Engineer: The target is a KTSC domain-containing protein: MKTRMSAYDPETRSVTVTFSDGTISHKRTVNACLDAEGYFDRKATAERVQEVARGVAVKIAAGVVTNPPKPERKRKAG

The starting antibody Fv, with its heavy chain (HC) and light chain (LC) each numbered sequentially, is: VH: QVQLVQSGAEVKKPGASVKVSCKASGYTFTSSYIHWVRQAPGQGLEWMGYIDPKDGDTKYNEKFKGKATMTSDTSASTAYMELSSLRSDDTAVYYCARNLSVDRWDFDYWGQGTTVTVSS VL: DIVMTQSPSTLSASVGDRVTITCKASQSIDKLLAWYQQKPGKAPKLLISDASTLQSGVPSRFSGSGSGTEFTLTISSLQPDDFATYFCQQYFMFPLTFGQGTKLEIK

Backbone model:
Amino acid sequence: MKTRMSAYDPETRSVTVTFSDGTISHKRTVNACLDAEGYFDRKATAERVQEVARGVAVKIAAGVVTNPPKPERKRKAG
Amino acid sequence: QVQLVQSGAEVKKPGASVKVSCKASGYTFTSSYIHWVRQAPGQGLEWMGYIDPKDGDTKYNEKFKGKATMTSDTSASTAYMELSSLRSDDTAVYYCARNLSVDRWDFDYWGQGTTVTVSS
Amino acid sequence: DIVMTQSPSTLSASVGDRVTITCKASQSIDKLLAWYQQKPGKAPKLLISDASTLQSGVPSRFSGSGSGTEFTLTISSLQPDDFATYFCQQYFMFPLTFGQGTKLEIK
């Protein structure tokens, strides 16, 4: 299972993660781990992401998670 | 091998809009985000935001919300950025770039840049 | 926003010199910093990722170091081809931000 983790988003206190097995791709937000001073803890967050990745892999194998619908060109302007 | 080729220079009047294109080749277009970075004359680099071509998801630098609109066309392997309500201080070179890899958000390949000049 | 401050703004040096450019972050960014080279009229070129990882095809005279808030780019023996402006960029958190640039002039 490959994971692609974004930079930290301080507005949501999260990272966006893409999970892929090469055929199926799943994107979701994962809550960031913060250190005692409230700063983003990238290492702890990456470890949490790997725990989430194991759960996603089970859901992909069970057919619960599938590829998202294709985006509509004119509606996703940001 | 990886290439990002941008549309040509544009000269616009204040109040107009412009749409810059960025055509990707040499890799799977949906495997990386496309970022937009601006450089005003004699100035540094400013990150404007990205689009994920896979699902159309975007993130904007707050400074450019309402000014820039990022879209993509996966069938053409092309990303677009539209700038609206142009002002003279929108005069800059606009680059597209892709992120390096899965866990990295530095930019390994850049387009050649598109100069947008806004003058009356 | 994380502010990236480069010093010096301009650096004059001779071929063969060892030069060092500094980038300071307004908060810790761990090692999530890249260095770019930009020549006039050209797009930036990625030199270094993760503070110290040299990109493929970049000459070994380039090196980077640092973590936390202070980072350096070093050119061990300056060559004529190294005349350019150098930028650092953090990717620890959004928005992604660049330093203001250091212009390296060869004399």

Analyst: Every structure and outcome here is a computed prediction, unconfirmed by experiment.

Engineer: The first mutant combines HC K54G with LC L32Y and F92Y. HC K54 hydrogen-bonds to target S25, LC L32 rests against target R42, and LC F92 lies on target F40 while pairing backbones with target Y8. What happens?

Analyst: Predicted binding is reduced. Both tyrosines keep the old contacts, and LC Y92 adds a hydrogen bond to the target's F40 backbone, but the glycine loses S25. Either that loss or the added polar bulk could be responsible.

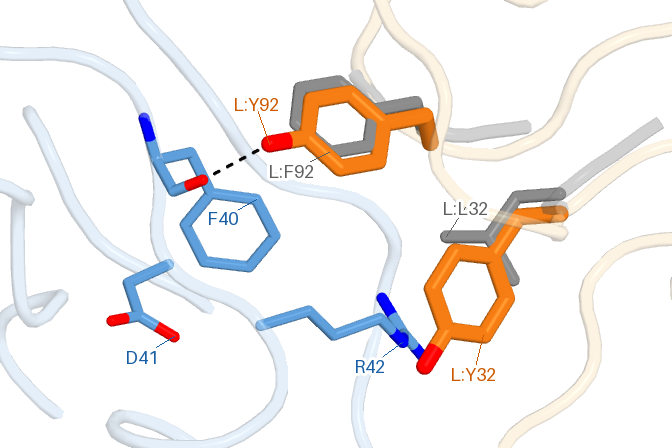
LC F92Y and L32Y beside target F40, D41 and R42, with old side chains gray, new ones orange and target residues blue. Here and below, any dashes link polar atoms that lie close in one sampled model; the text counts only contacts that most of the models share.

Engineer: What about HC S31R and D103P with LC L32Y, again beside target R42? The HC S31 backbone hydrogen-bonds to target R4, and HC D103 to the target's M5 backbone.

Analyst: This comes out behind in the prediction. The tyrosine gains a hydrogen bond to R42, but the new arginine finds no steady partner and the proline simply leans on R4. Losing the hydrogen bonds along that target strand may outweigh the gain.

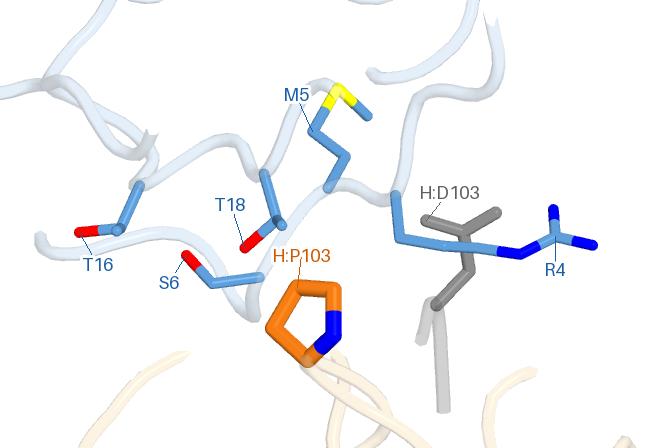
HC D103P near target R4, M5 and S6, with the old binder overlaid on the new pose.

Engineer: Suppose HC K54G, facing target S25, comes with HC S32H, where the serine only grazes target R4?

Analyst: Predicted binding is essentially unchanged, so the start remains the reference. The histidine has no lasting contact, the glycine just brushes target P71, and HC K65 gains a salt bridge to target E11. The S25 bond looks dispensable, which casts suspicion on the first mutant's tyrosines.

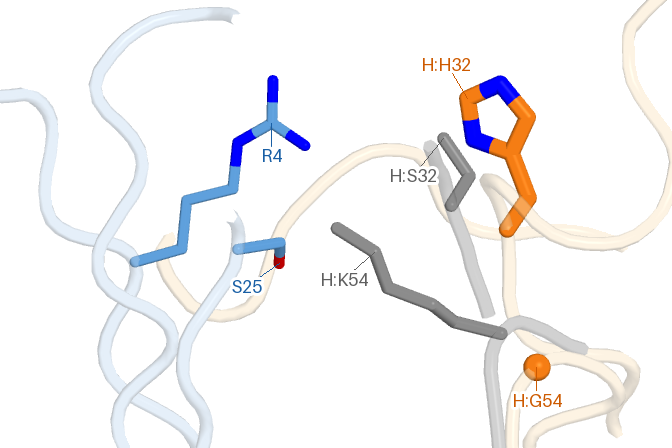
HC K54G and S32H with target S25 and R4.

Engineer: Next is HC D55T with LC Y91F and L96P. HC D55 forms a salt bridge with target K27, and both LC residues skim target A7.

Analyst: That is predicted to be severely damaging. No reliable pose emerges, so the new contacts are unknown. Threonine removes a charge facing K27, and proline may distort CDR-L3.

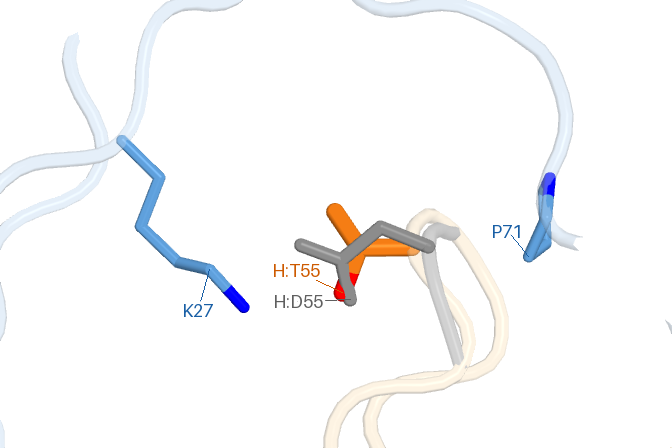
HC D55T near target K27 and P71, overlaid on the reference pose.

Engineer: And HC D52N, D55N and D103L? The first two aspartates pair with target K27, and the third bonds to the target's M5 backbone.

Analyst: Predicted binding is sharply reduced, again without a dependable pose. Asparagine keeps aspartate's shape but drops its charge, so neutralizing the acidic cluster around K27 is a plausible cause, though the leucine may contribute.

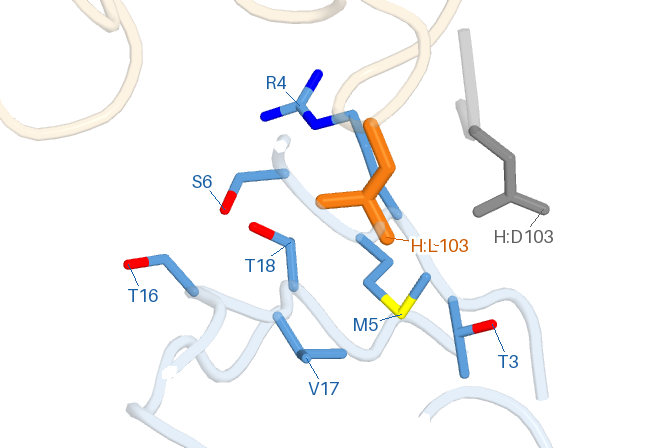
HC D103L near target R4, M5 and T18, overlaid on the reference pose.

Engineer: How about HC I34M, V102L and W105E? HC I34 has no steady target contact. In CDR-H3, V102 sits against target R4, while W105 covers target S6 and bonds to the target's M5 backbone.

Analyst: Predicted binding is improved, and this becomes the reference. The glutamate hydrogen-bonds to the target's A7 backbone, and the leucine only grazes R4. HC K59 settles against target D9 and HC K65 bridges to target E11, although some packing against target S25 and S6 goes. The new polar contacts may help, but no single mutation can take the credit.

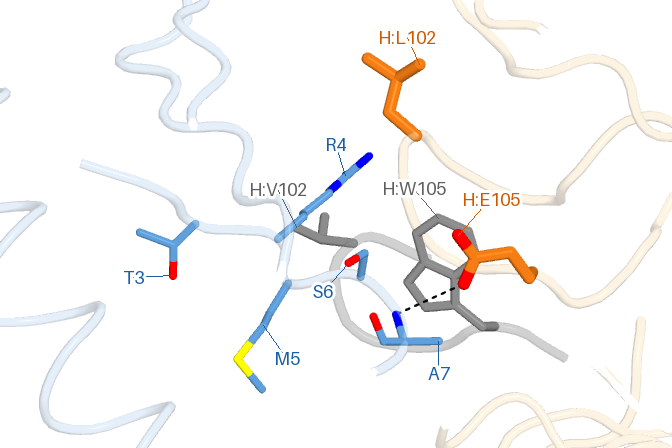
HC W105E and V102L along target T3 to A7.

Engineer: On that reference, consider HC D55T and K59N with LC F94V. HC D55 pairs with target K27, and HC K59 with target D9. LC F94 lies across target A7 and D9 and shares a backbone hydrogen bond with target Y8.

Analyst: It falls far behind in the prediction, with no trustworthy pose. Removing charges from two sites while shrinking an aromatic side chain probably strips away too much support.

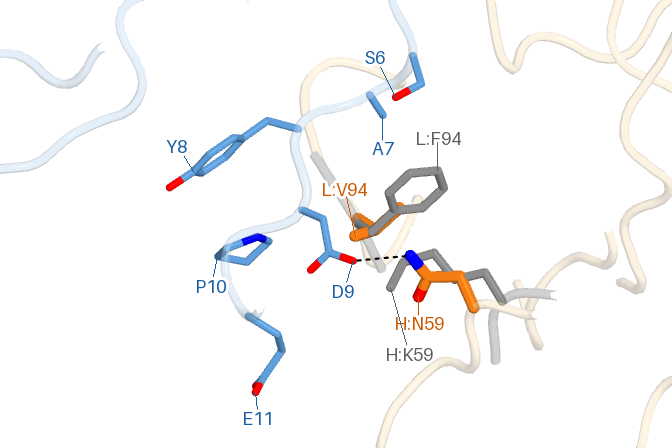
LC F94V and HC K59N along the target loop from S6 to E11.

Engineer: What if HC D55E, opposite target K27, joins LC L32Y and F94P? The leucine touches target R42, and the phenylalanine holds target A7 to D9.

Analyst: The set is predicted to be very harmful, and the pose is too uncertain to read. Glutamate keeps the charge, though with a longer reach. Proline lacks both the aromatic ring and a backbone NH, so it could undo the pairing with target Y8, but its effect isn't isolated.

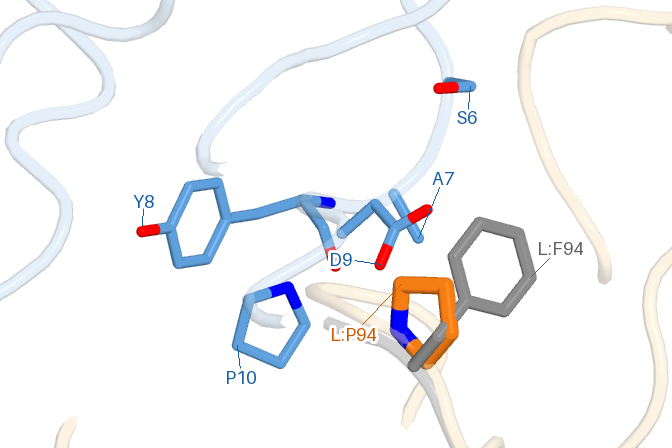
LC F94P beside target S6 to P10, overlaid on the reference pose.

Engineer: Now HC S31D comes with E105W, restoring the tryptophan. HC S31 has no steady contact here, and HC E105 bonds to the target's A7 backbone.

Analyst: This pair is predicted to be advantageous and is carried forward. The tryptophan covers target S6 again, and HC D103 gains a salt bridge to target R4. HC D31 touches nothing consistently, though its charge might favor R4 from a distance. Since both directions at HC 105 accompany gains, the companion mutations may matter more.

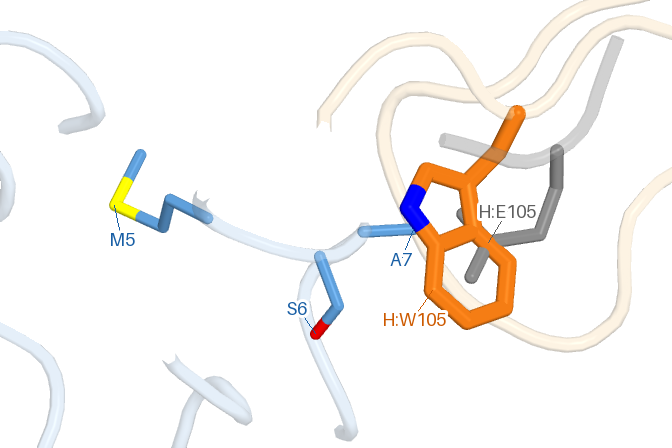
HC E105W beside target M5, S6 and A7.

Engineer: What do HC D52R and LC F94R do? The aspartate pairs with target K27, and the phenylalanine lies along target A7 to D9.

Analyst: They greatly reduce predicted binding and leave no credible pose. Arginine at HC 52 likely repels K27, while at LC 94 it puts a flexible, charged chain where a flat hydrophobic ring fits.

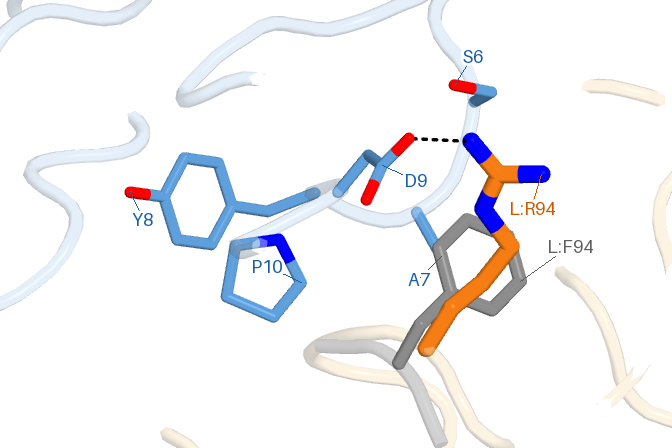
LC F94R beside target S6 to P10.

Engineer: Then HC D55Y and D103S? These aspartates form salt bridges with target K27 and R4 respectively, and HC D103 also presses against target M5.

Analyst: The mutant comes out behind in the prediction. The tyrosine lies against target K27 and P68, and HC Y33 gains a hydrogen bond to K27, but the serine only brushes target T3 to M5. The new contacts apparently don't repay what the aspartates provide.

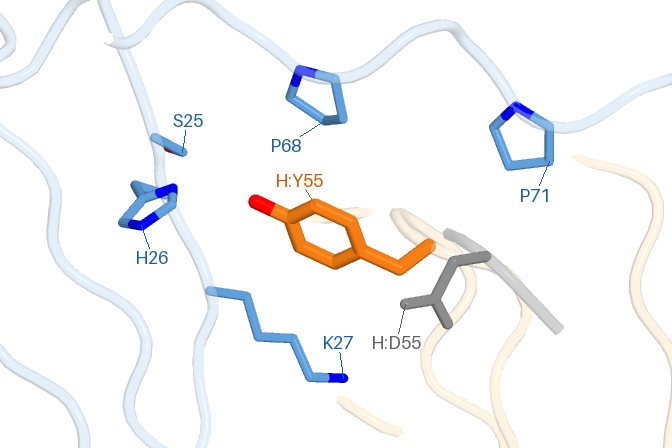
HC D55Y near target K27, P68 and P71.

Engineer: Take HC K59T and D103W with LC M93I. HC K59 bridges to target D9 and E11, HC D103 engages target R4 and M5, and LC M93 touches target Y8 and P10.

Analyst: Together they are predicted to be highly damaging. Isoleucine keeps the methionine's contacts, and tryptophan spreads over target K2 to R4, but HC L102 loses its packing against R4 and the threonine reaches nothing steadily. Losing the lysine's bridges to the acidic loop is a likely cost.

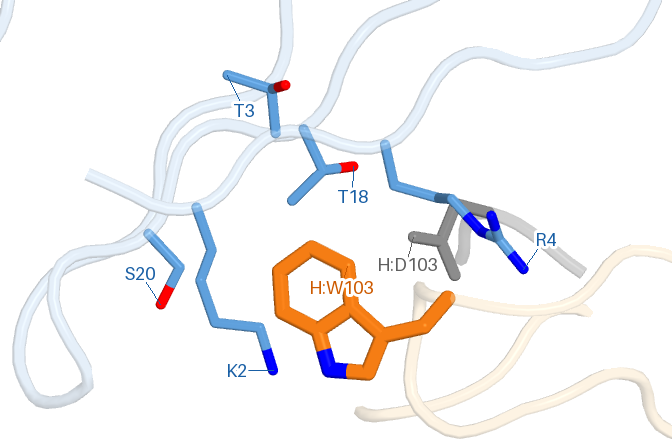
HC D103W near target K2, T3 and R4, with the old binder overlaid on the new pose.

Engineer: How does HC D106N fare with LC Y91W and F92L? HC D106 has no steady contact, LC Y91 skims target A7, and LC F92 meets target F40 and the Y8 backbone.

Analyst: It comes out ahead in the prediction and becomes the reference. Leucine keeps both of the phenylalanine's contacts, tryptophan lightly touches target A7 and R42, and asparagine has no steady partner. HC K59 again rests on target D9, while HC D103 loses its bridge to target R4 and LC M93 leaves target P10. These contacts don't readily explain the gain.

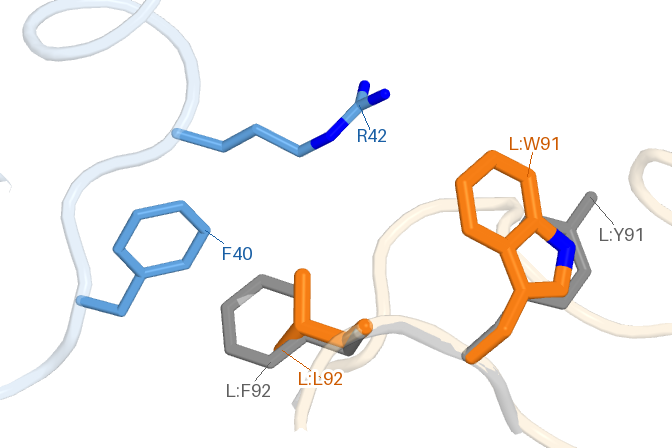
LC F92L and Y91W beside target F40 and R42.

Engineer: What about HC K54S and D103T with LC M93N? Here HC K54 grazes target S25, HC D103 leans on target R4, and LC M93 on target Y8.

Analyst: Predicted binding is strongly reduced. The asparagine still meets Y8, but the serine has no partner and the threonine only skims target T3 and R42. The pose shifts, and HC K59 and K65 lose their bridges to target E11. Every mutant replacing HC D103 ranks lower, so it may help set the binder's orientation.

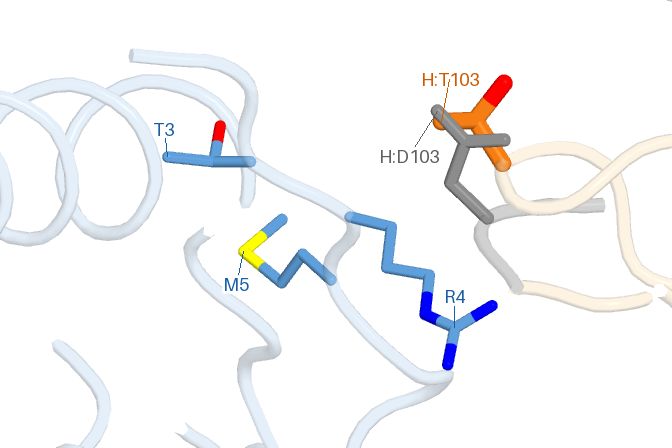
HC D103T beside target T3, R4 and M5.

Engineer: And HC Y33D with D52P? The tyrosine lightly touches target T16 and K27, and the aspartate pairs with K27.

Analyst: That is predicted to be harmful. The new aspartate makes no steady contact and the proline hardly reaches K27, suggesting that an acid at HC 33 doesn't substitute for the lost salt bridge.

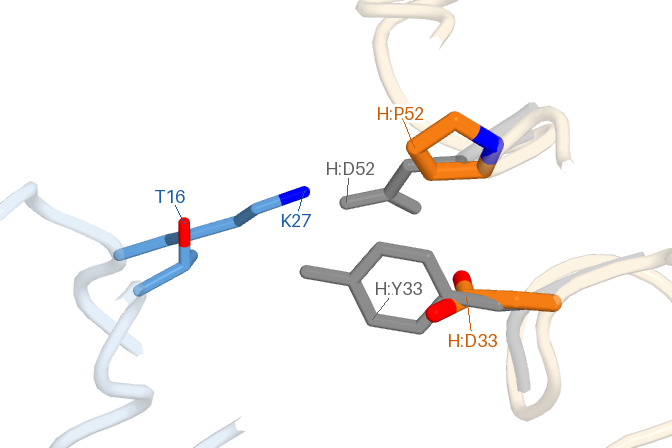
HC D52P and Y33D near target T16 and K27.

Engineer: Which design ranks highest overall?

Analyst: The one carrying HC S31D, I34M, V102L and D106N with LC Y91W and F92L. Its interface is confidently modelled, and predicted binding is greatly improved over the start: VH: QVQLVQSGAEVKKPGASVKVSCKASGYTFTDSYMHWVRQAPGQGLEWMGYIDPKDGDTKYNEKFKGKATMTSDTSASTAYMELSSLRSDDTAVYYCARNLSLDRWNFDYWGQGTTVTVSS VL: DIVMTQSPSTLSASVGDRVTITCKASQSIDKLLAWYQQKPGKAPKLLISDASTLQSGVPSRFSGSGSGTEFTLTISSLQPDDFATYFCQQWLMFPLTFGQGTKLEIK

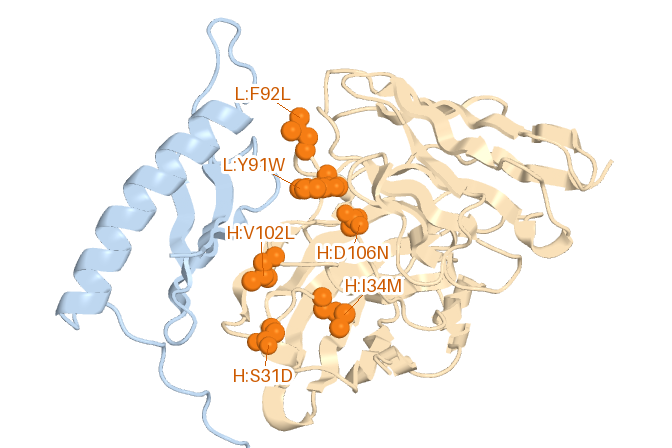
The final complex, with the target pale blue, the binder pale orange and side chains that differ from the start as orange spheres.

Engineer: What does this target want from a binder?

Analyst: The predictions favor matched charges: aspartates at HC 52, 55 and 57 around target K27, and lysines at HC 59 and 65 facing the acidic loop bearing target D9 and E11. They also favor hydrophobic LC L92, M93 and F94 against target F40 and A7 to D9, with the backbones of LC 92 and 94 bonded to target Y8. HC L102 and D103 fit against target R4, HC W105 against target S6, and LC L32 against target R42.

HC 54 and 105 seem more permissive. The predictions disfavor neutralizing or reversing the charges around K27, replacing HC K59, HC D103 or LC F94, and putting proline into the contacting loops. Because the mutations always come in groups, each single-position preference remains an inference.